# Designing a minibinder against a phage tail assembly protein

The target is a phage tail assembly protein from bacteria.

Target sequence: MSSPIEQRAFVELPVGVLNKEGELQREAEVRAVTGGDEFYIGMSAEYTRNPNDLVYKTLLLSRCVRRIGTNTVVTMADIKKLHVQDVRALEYAIYKLSYGAAAIPKGDPSKPGGSA

Starting binder: MRSRRERERERERERELEAIFMELFAEFQEIASELVKGASSAEERFEIRLRVWREFEEVAEEIGQAAAQ

A model of the two together, with the target as the first chain:
Amino acid sequence: MSSPIEQRAFVELPVGVLNKEGELQREAEVRAVTGGDEFYIGMSAEYTRNPNDLVYKTLLLSRCVRRIGTNTVVTMADIKKLHVQDVRALEYAIYKLSYGAAAIPKGDPSKPGGSA
Amino acid sequence: MRSRRERERERERERELEAIFMELFAEFQEIASELVKGASSAEERFEIRLRVWREFEEVAEEIGQAAAQ
Repeated sequence: MSSPIEQRAFVELPVGVLNKEGELQREAEVRAVTGGDEFYIGMSAEYTRNPNDLVYKTLLLSRCVRRIGTNTVVTMADIKKLHVQDVRALEYAIYKLSYGAAAIPKGDPSKPGGSA
Repeated sequence: MRSRRERERERERERELEAIFMELFAEFQEIASELVKGASSAEERFEIRLRVWREFEEVAEEIGQAAAQ
């Protein structure tokens, strides 16, 4: 509950982003989505003003992306600088972490078997 | 016991599947984005996105099984 057990996933960014020193950062970490994240997004000024999919994705990542390279305080501005392919990779990893492992019974032929 | 050529083909197949899954994921996320517009609460939006993700997983599994067999 006090979250030393927060589940995180490592993500390699296909494109990456430069840090202040001009060094390419291609590593990131994400955490799972929570109900609090959805409440935050739904009540945010950004989403209320522009309730489109890109704004949703940007806000979601700003909540769930916990590190980009050496940057451990990831902001919406940091997310907005990412290449679209990096955004896609991060969002996919967040969803897999949030819903995938708990939702896929092993050996179930009706579920994607490619992971097993 | 797999040869280098077999591992290269397997790796290429996995990259092709990943690209397909990424595109499917993006399409399913568009569907979820439309569906949540009708939701009346954050809890309902969360439930919708989970349901859409499960549908994506079912399709992705079918594609992966067909490609593996």

Every structure and binding effect described here is computed, not measured.

## Trial 1

What does V36S+E57Q do, given that binder Val36 in helix 1 has no steady partner and Glu57 in helix 2 only grazes target Tyr99 and Gly100?

Predicted affinity rises, and the pair becomes the running best. The binder shifts, with Ser36 against target Asp53 and Gln57 hydrogen-bonded to the backbone of target Tyr99 and Gly100. Binder Glu18 and Ala42 gain hydrogen bonds to target Tyr92 and Tyr47, respectively. Unlike glutamate, glutamine can donate to backbone carbonyls, which may help, although either swap could be responsible.

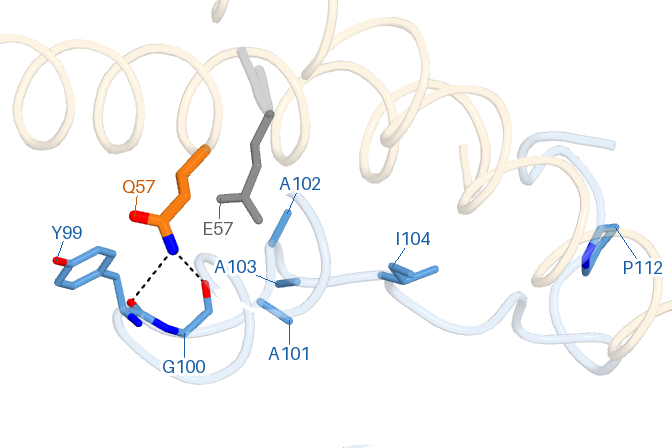
E57Q near target Tyr99 to Ile104, with the old side chain gray, the new one orange and target residues blue. The close-ups each come from a single predicted structure, whose polar contacts are dashed; the text counts only contacts that most of the models share.

## Trial 2

Binder Phe25 lies against target Glu91, Tyr92 and Tyr95, while Gln57 holds the target backbone. How does F25I+Q57Y fare?

Predicted affinity falls sharply, and the binder cannot be placed reliably. Isoleucine lacks a flat ring to meet the tyrosines, and tyrosine cannot reproduce an amide's bonds; either loss might matter.

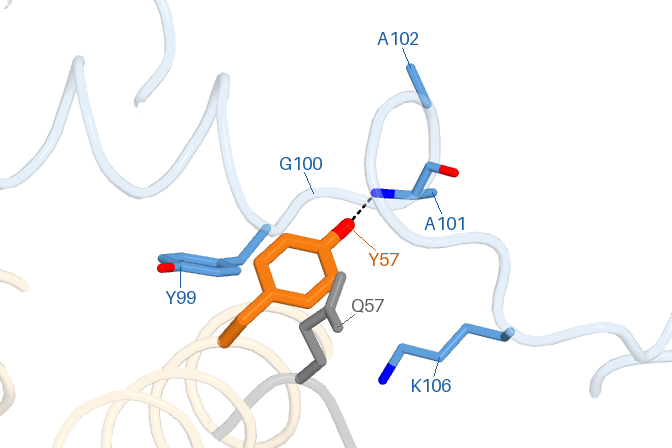
Q57Y beside target Tyr99, Gly100, Ala101 and Ala102.

## Trial 3

Binder Glu18 rests on and hydrogen-bonds to target Tyr92, and forms a salt bridge with target Lys96. What follows from E18I?

The result is a large fall in predicted affinity, with no dependable bound structure. Isoleucine offers neither a charge nor a hydrogen bond acceptor, so this lone swap suggests that the polar contacts anchor helix 1.

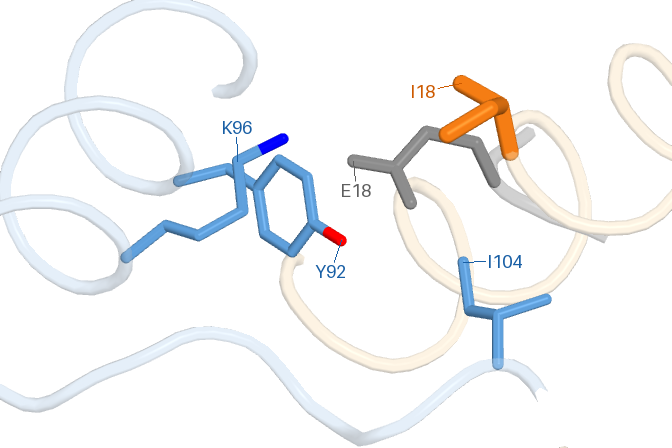
E18I laid onto the earlier design's pose, with target Tyr92, Lys96 and Ile104.

## Trial 4

What happens when F46V replaces the binder ring that contacts target Glu38 and Tyr99?

Predicted affinity falls. Valine only brushes Glu38, binder Ser36 leaves target Asp53, and binder Ala42 loses its bond to target Tyr47 and its contact with target Tyr56. The shorter side chain probably cannot seat this end of helix 2.

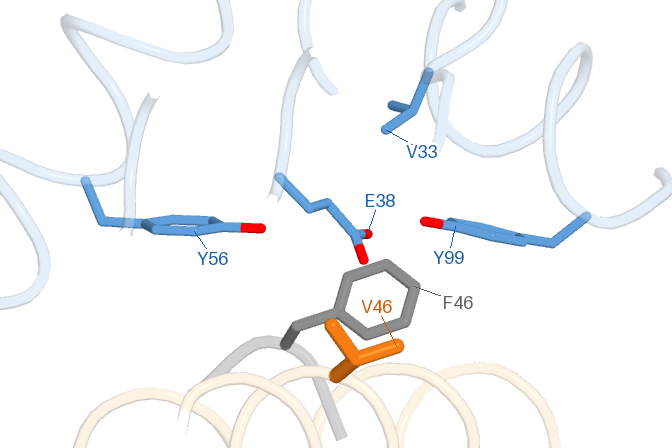
F46V among target Val33, Glu38, Tyr56 and Tyr99.

## Trial 5

Binder Ser36 touches target Asp53, and Gln57 bonds to target Tyr99 and Gly100. What if S36L+Q57A makes both nonpolar?

This brings a fall in predicted affinity. Leu36 hardly reaches Asp53, Ala57 has no stable contact, and the binder shifts, losing hydrogen bonds from its Ser33 and Ala42. Both sites seem to prefer polar groups, though their effects cannot be separated.

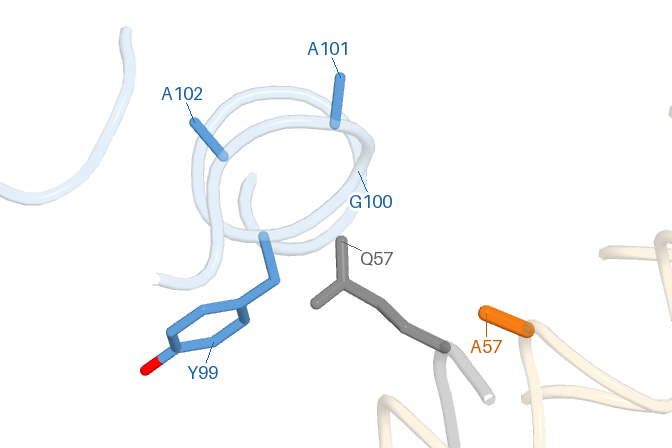
Q57A next to target Tyr99 through Ala102.

## Trial 6

Binder Glu61 sits against target Ala102 and Ala103, one turn beyond the backbone-bonding Gln57. Where does Q57A+E61K lead?

Predicted affinity falls. Neither new residue holds the target steadily, and distant contacts go too, including those of binder Ser36 and Arg45 with target Asp53. Releasing the target loop may loosen the whole helix.

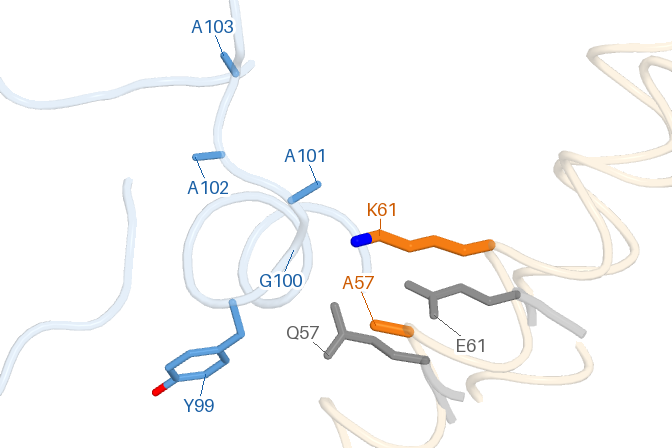
Q57A+E61K along target Tyr99 through Ala103.

## Trial 7

Binder Met22 nestles against target Ala89 and Tyr92. Does M22L, exchanging one hydrophobic residue for another, make a difference?

Predicted affinity rises, and Leu22 joins the running best. It keeps only the Tyr92 contact, so contacts alone do not explain the gain. Leucine is less flexible than methionine and may cost less to fix in place.

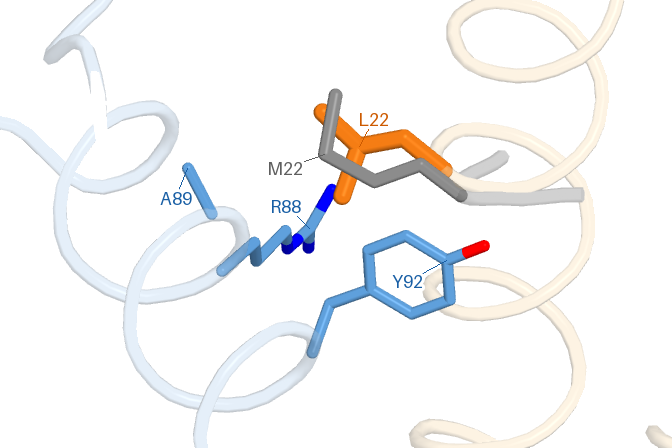
M22L with target Arg88, Ala89 and Tyr92.

## Trial 8

Binder Ala60 just skims target Ala102. What does the extra bulk of A60I do?

Predicted affinity falls steeply. Ile60 does reach target Ala102 and Ala103, but binder Glu61 loses Ala102, binder Glu18 its bond to target Tyr92, and binder Arg45 its salt bridge with target Asp53. The larger side chain appears to disturb more valuable interactions than it adds.

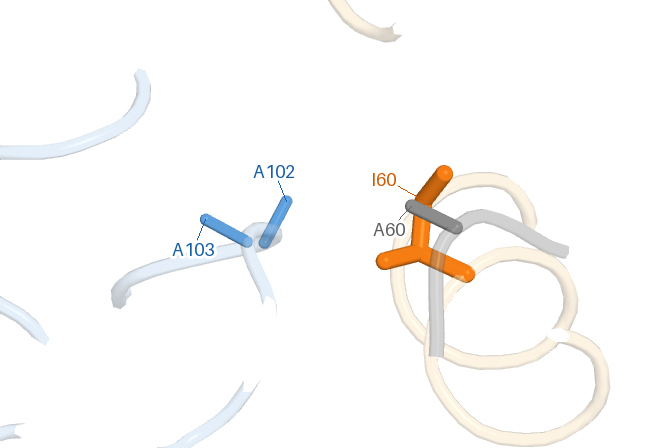
A60I facing target Ala102 and Ala103.

## Trial 9

With Leu22 in place, binder Gln57 bonds to target Gly100, while Glu61 touches target Ala102 and Ala103 and bonds to the latter's backbone. How does Q57A+E61K behave here?

This time the fall in predicted affinity is large, and no convincing complex emerges. As in trial 6, losing hold of the target loop is the likely cause.

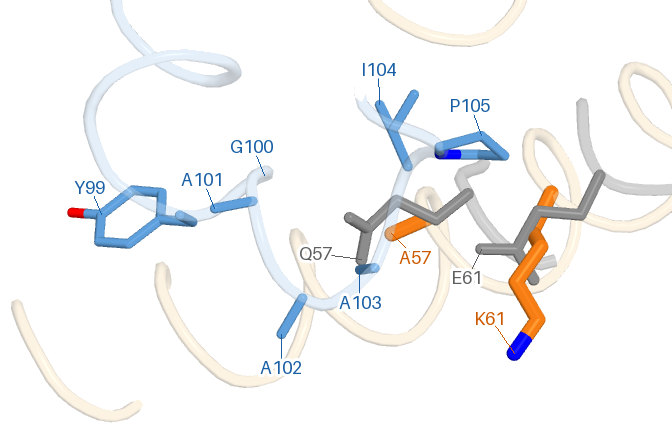
Q57A+E61K beside target Tyr99 through Pro105.

## Trial 10

Binder Ala42 contacts target Tyr47 and Tyr56, bonding to Tyr47 through its own backbone, and Gln65 touches target Pro105. What comes of A42P+Q65K?

Predicted affinity falls. Lys65 retains Pro105, while Pro42 meets target Gly42 and Tyr47 without the hydrogen bond or the Tyr56 contact. Proline's missing backbone NH is a plausible reason, though the swap is not tested alone.

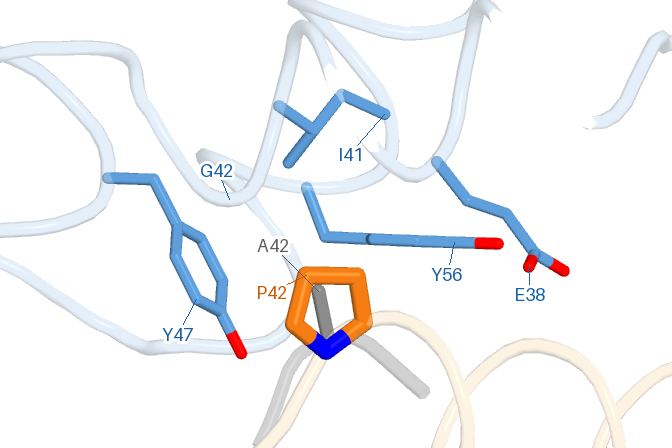
A42P near target Gly42, Tyr47 and Tyr56.

## Trial 11

Binder Phe21 leans on target Ile104, and Phe25 on target Glu91, Tyr92 and Tyr95. What is the effect of F21L+F25Y?

Predicted affinity falls a long way, leaving the binding mode uncertain. Leucine may fail to reach Ile104, or the added hydroxyl may fit poorly against the target helix.

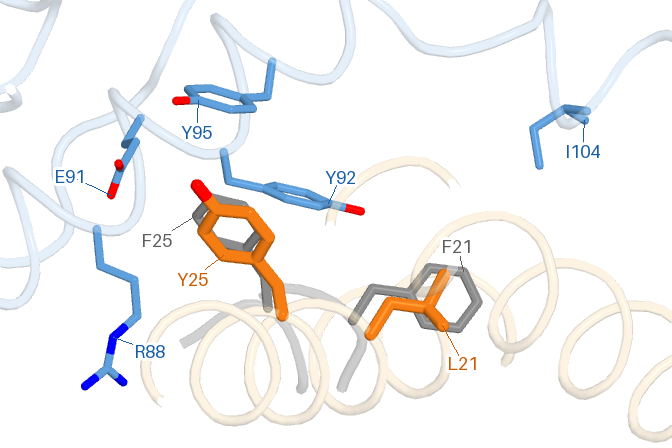
F21L+F25Y with target Glu91, Tyr92, Tyr95 and Ile104.

## Trial 12

Binder Gln29 hydrogen-bonds to target Glu91. Binder Arg49 forms salt bridges with target Asp53 and Glu91 and touches target Tyr56 and Tyr95. How does Q29M+R49K compare?

Predicted affinity rises, and both swaps enter the running best. Met29 lies on Tyr95, while Lys49 keeps Asp53 and Tyr56. Binder Ser33 gains packing against Asp53, though binder Ser36 and Ala42 lose hydrogen bonds. Covering the tyrosine with a nonpolar chain may outweigh the lost polar contacts, but neither swap is isolated.

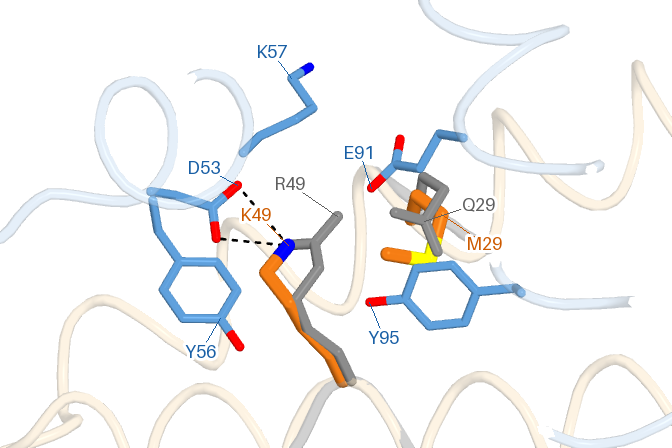
Q29M+R49K among target Asp53, Tyr56, Glu91 and Tyr95.

## Trial 13

Binder Arg2, in a loop, has no lasting target contact, and Ala42 now touches only target Tyr47. What does R2L+A42L achieve?

Predicted affinity is essentially unchanged, so the running best stays. Leu2 remains unengaged, while Leu42 spreads across target Ile41, Tyr47 and Tyr56. Target Arg88 trades binder Glu23 for Glu30 as its salt bridge partner. The broader packing brings no evident net gain.

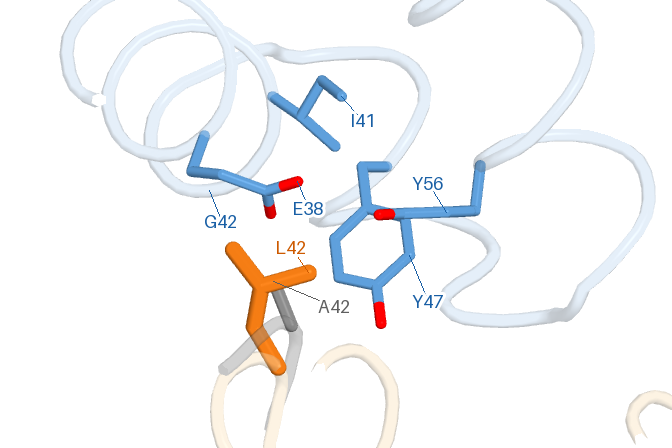
A42L beside target Ile41, Tyr47 and Tyr56.

## Trial 14

Binder Phe46 contacts target Glu38 and Tyr99, whereas Gly64 scarcely meets target Ile104. What about F46V+G64R?

Predicted affinity falls. The binder moves, Val46 settles on target Tyr56, Arg64 finds no steady partner, and binder Phe21 loses Ile104. Since F46V alone also lowers predicted affinity, the missing ring probably contributes.

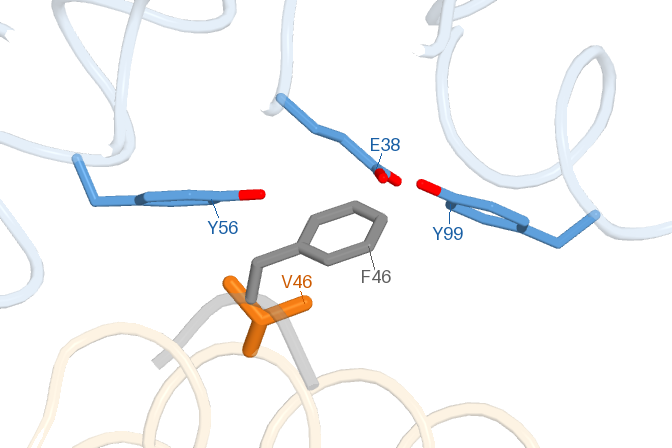
F46V with target Glu38, Tyr56 and Tyr99.

## Trial 15

Binder Glu18 pairs with target Tyr92 and Lys96, and binder Phe56 also presses on Tyr92. How does E18R+F56S turn out?

A steep fall in predicted affinity follows, without a trustworthy placement. Arginine would bring positive charge toward Lys96, and serine would uncover part of Tyr92. The first explanation agrees with trial 3, but both may apply.

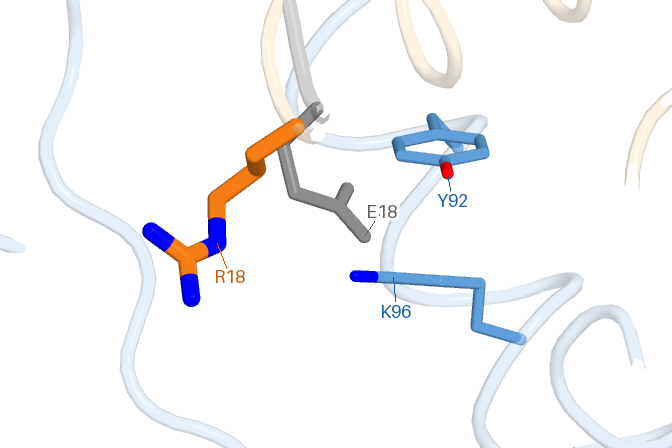
E18R overlaid on the earlier design's pose, with target Tyr92 and Lys96.

## Trial 16

Binder Ser36 now only grazes target Asp53. Binder Arg45 forms a salt bridge with that aspartate, hydrogen-bonds to target Tyr47 and the Pro51 backbone, and touches target Asn52 and Tyr56. What does S36E+R45W bring?

Predicted affinity falls sharply. Trp45 rests on Tyr47, Asn52 and Asp53 without those polar bonds, and Glu36 sits close to Asp53. Removing a positive partner while adding a negative neighbor probably suits the aspartate badly.

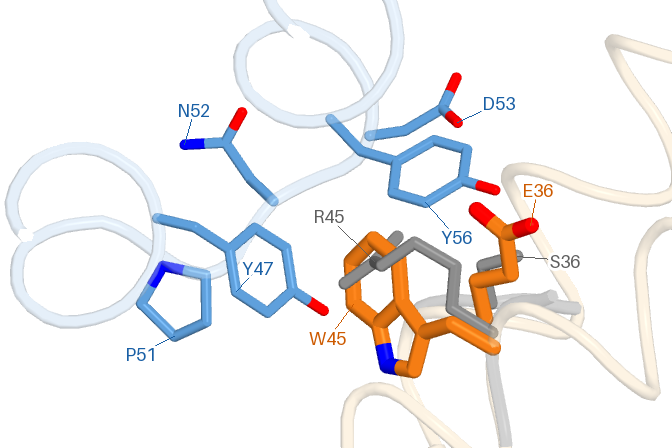
S36E+R45W around target Tyr47, Pro51, Asn52, Asp53 and Tyr56.

## Trial 17

Binder Ala42 touches target Tyr47, and Trp53 spans target Tyr92, Tyr95, Lys96 and Tyr99. What results from A42L+W53Y?

Predicted affinity rises, making this the running best. Leu42 contacts target Glu38, Ile41, Tyr47 and Tyr56. Tyr53 keeps Tyr95 and Tyr99 and hydrogen-bonds to the target backbone at Gly100, while binder Arg54 gains a bond to the Tyr99 backbone. The level outcome with A42L in trial 13 hints that the tyrosine matters, though the swaps may work together.

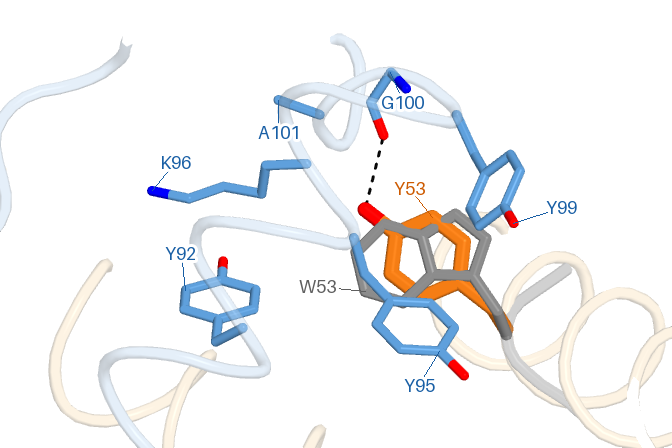
W53Y among target Tyr92, Tyr95, Lys96, Tyr99 and Gly100.

## Trial 18

Binder Ala60 and Ala68 make glancing contact with target Ala102 and Gly107, respectively. What happens with A60W+A68G?

Predicted affinity falls substantially. Neither new residue engages the target steadily, and binder Arg54 loses its bond to target Tyr99. That small change hardly explains the outcome; bulk at position 60 may be disruptive, as in trial 8, and glycine may fray the helix end.

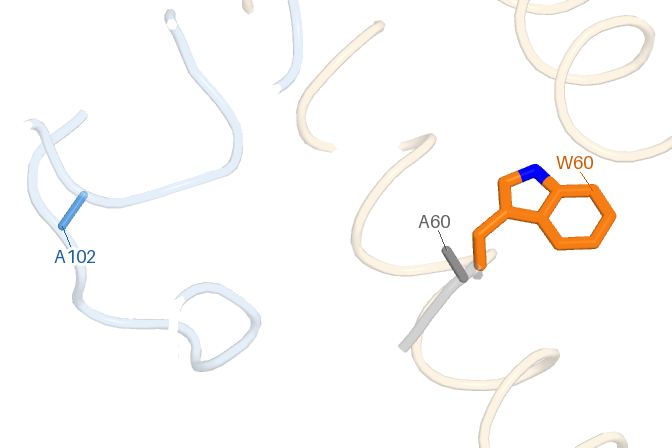
A60W beside target Ala102.

## What the target wants

The best design comes from trial 17 and carries M22L+Q29M+V36S+A42L+R49K+W53Y+E57Q. Its predicted affinity is far above the starting binder's, and its interface is modelled with confidence.

Final binder: MRSRRERERERERERELEAIFLELFAEFMEIASELSKGASSLEERFEIKLRVYREFQEVAEEIGQAAAQ

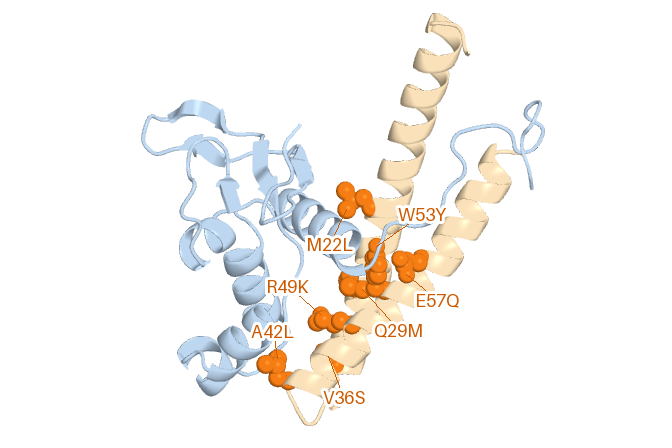
The whole final complex, with the target pale blue, the binder pale orange and side chains that differ from the start as orange spheres.

The predictions favor a hydrophobic center over target Tyr92, Tyr95 and Tyr99, supplied by binder Leu22, Phe25, Met29, Leu50, Tyr53 and Phe56. On either side, binder Phe21 meets target Ile104, while Leu42 and Phe46 cover the area around target Glu38. Every trial replacing one of these phenylalanines lowers predicted affinity, although only Phe46 is tested alone.

Around that center, they favor matched polar groups. Binder position 18 suits a glutamate facing target Tyr92 and Lys96. Target Asp53 suits positive partners at binder Arg45 and Lys49, with small hydroxyl groups at Ser33 and Ser36. The target backbone at Tyr99 and Gly100 takes hydrogen bonds from binder Tyr53, Arg54 and Gln57, while binder Glu61 lies along the adjoining loop.

The predictions argue against placing like charges near target Asp53 or Lys96, stripping the amide from binder position 57, or enlarging binder Ala60. Added contacts are favored only when the main anchors stay in place.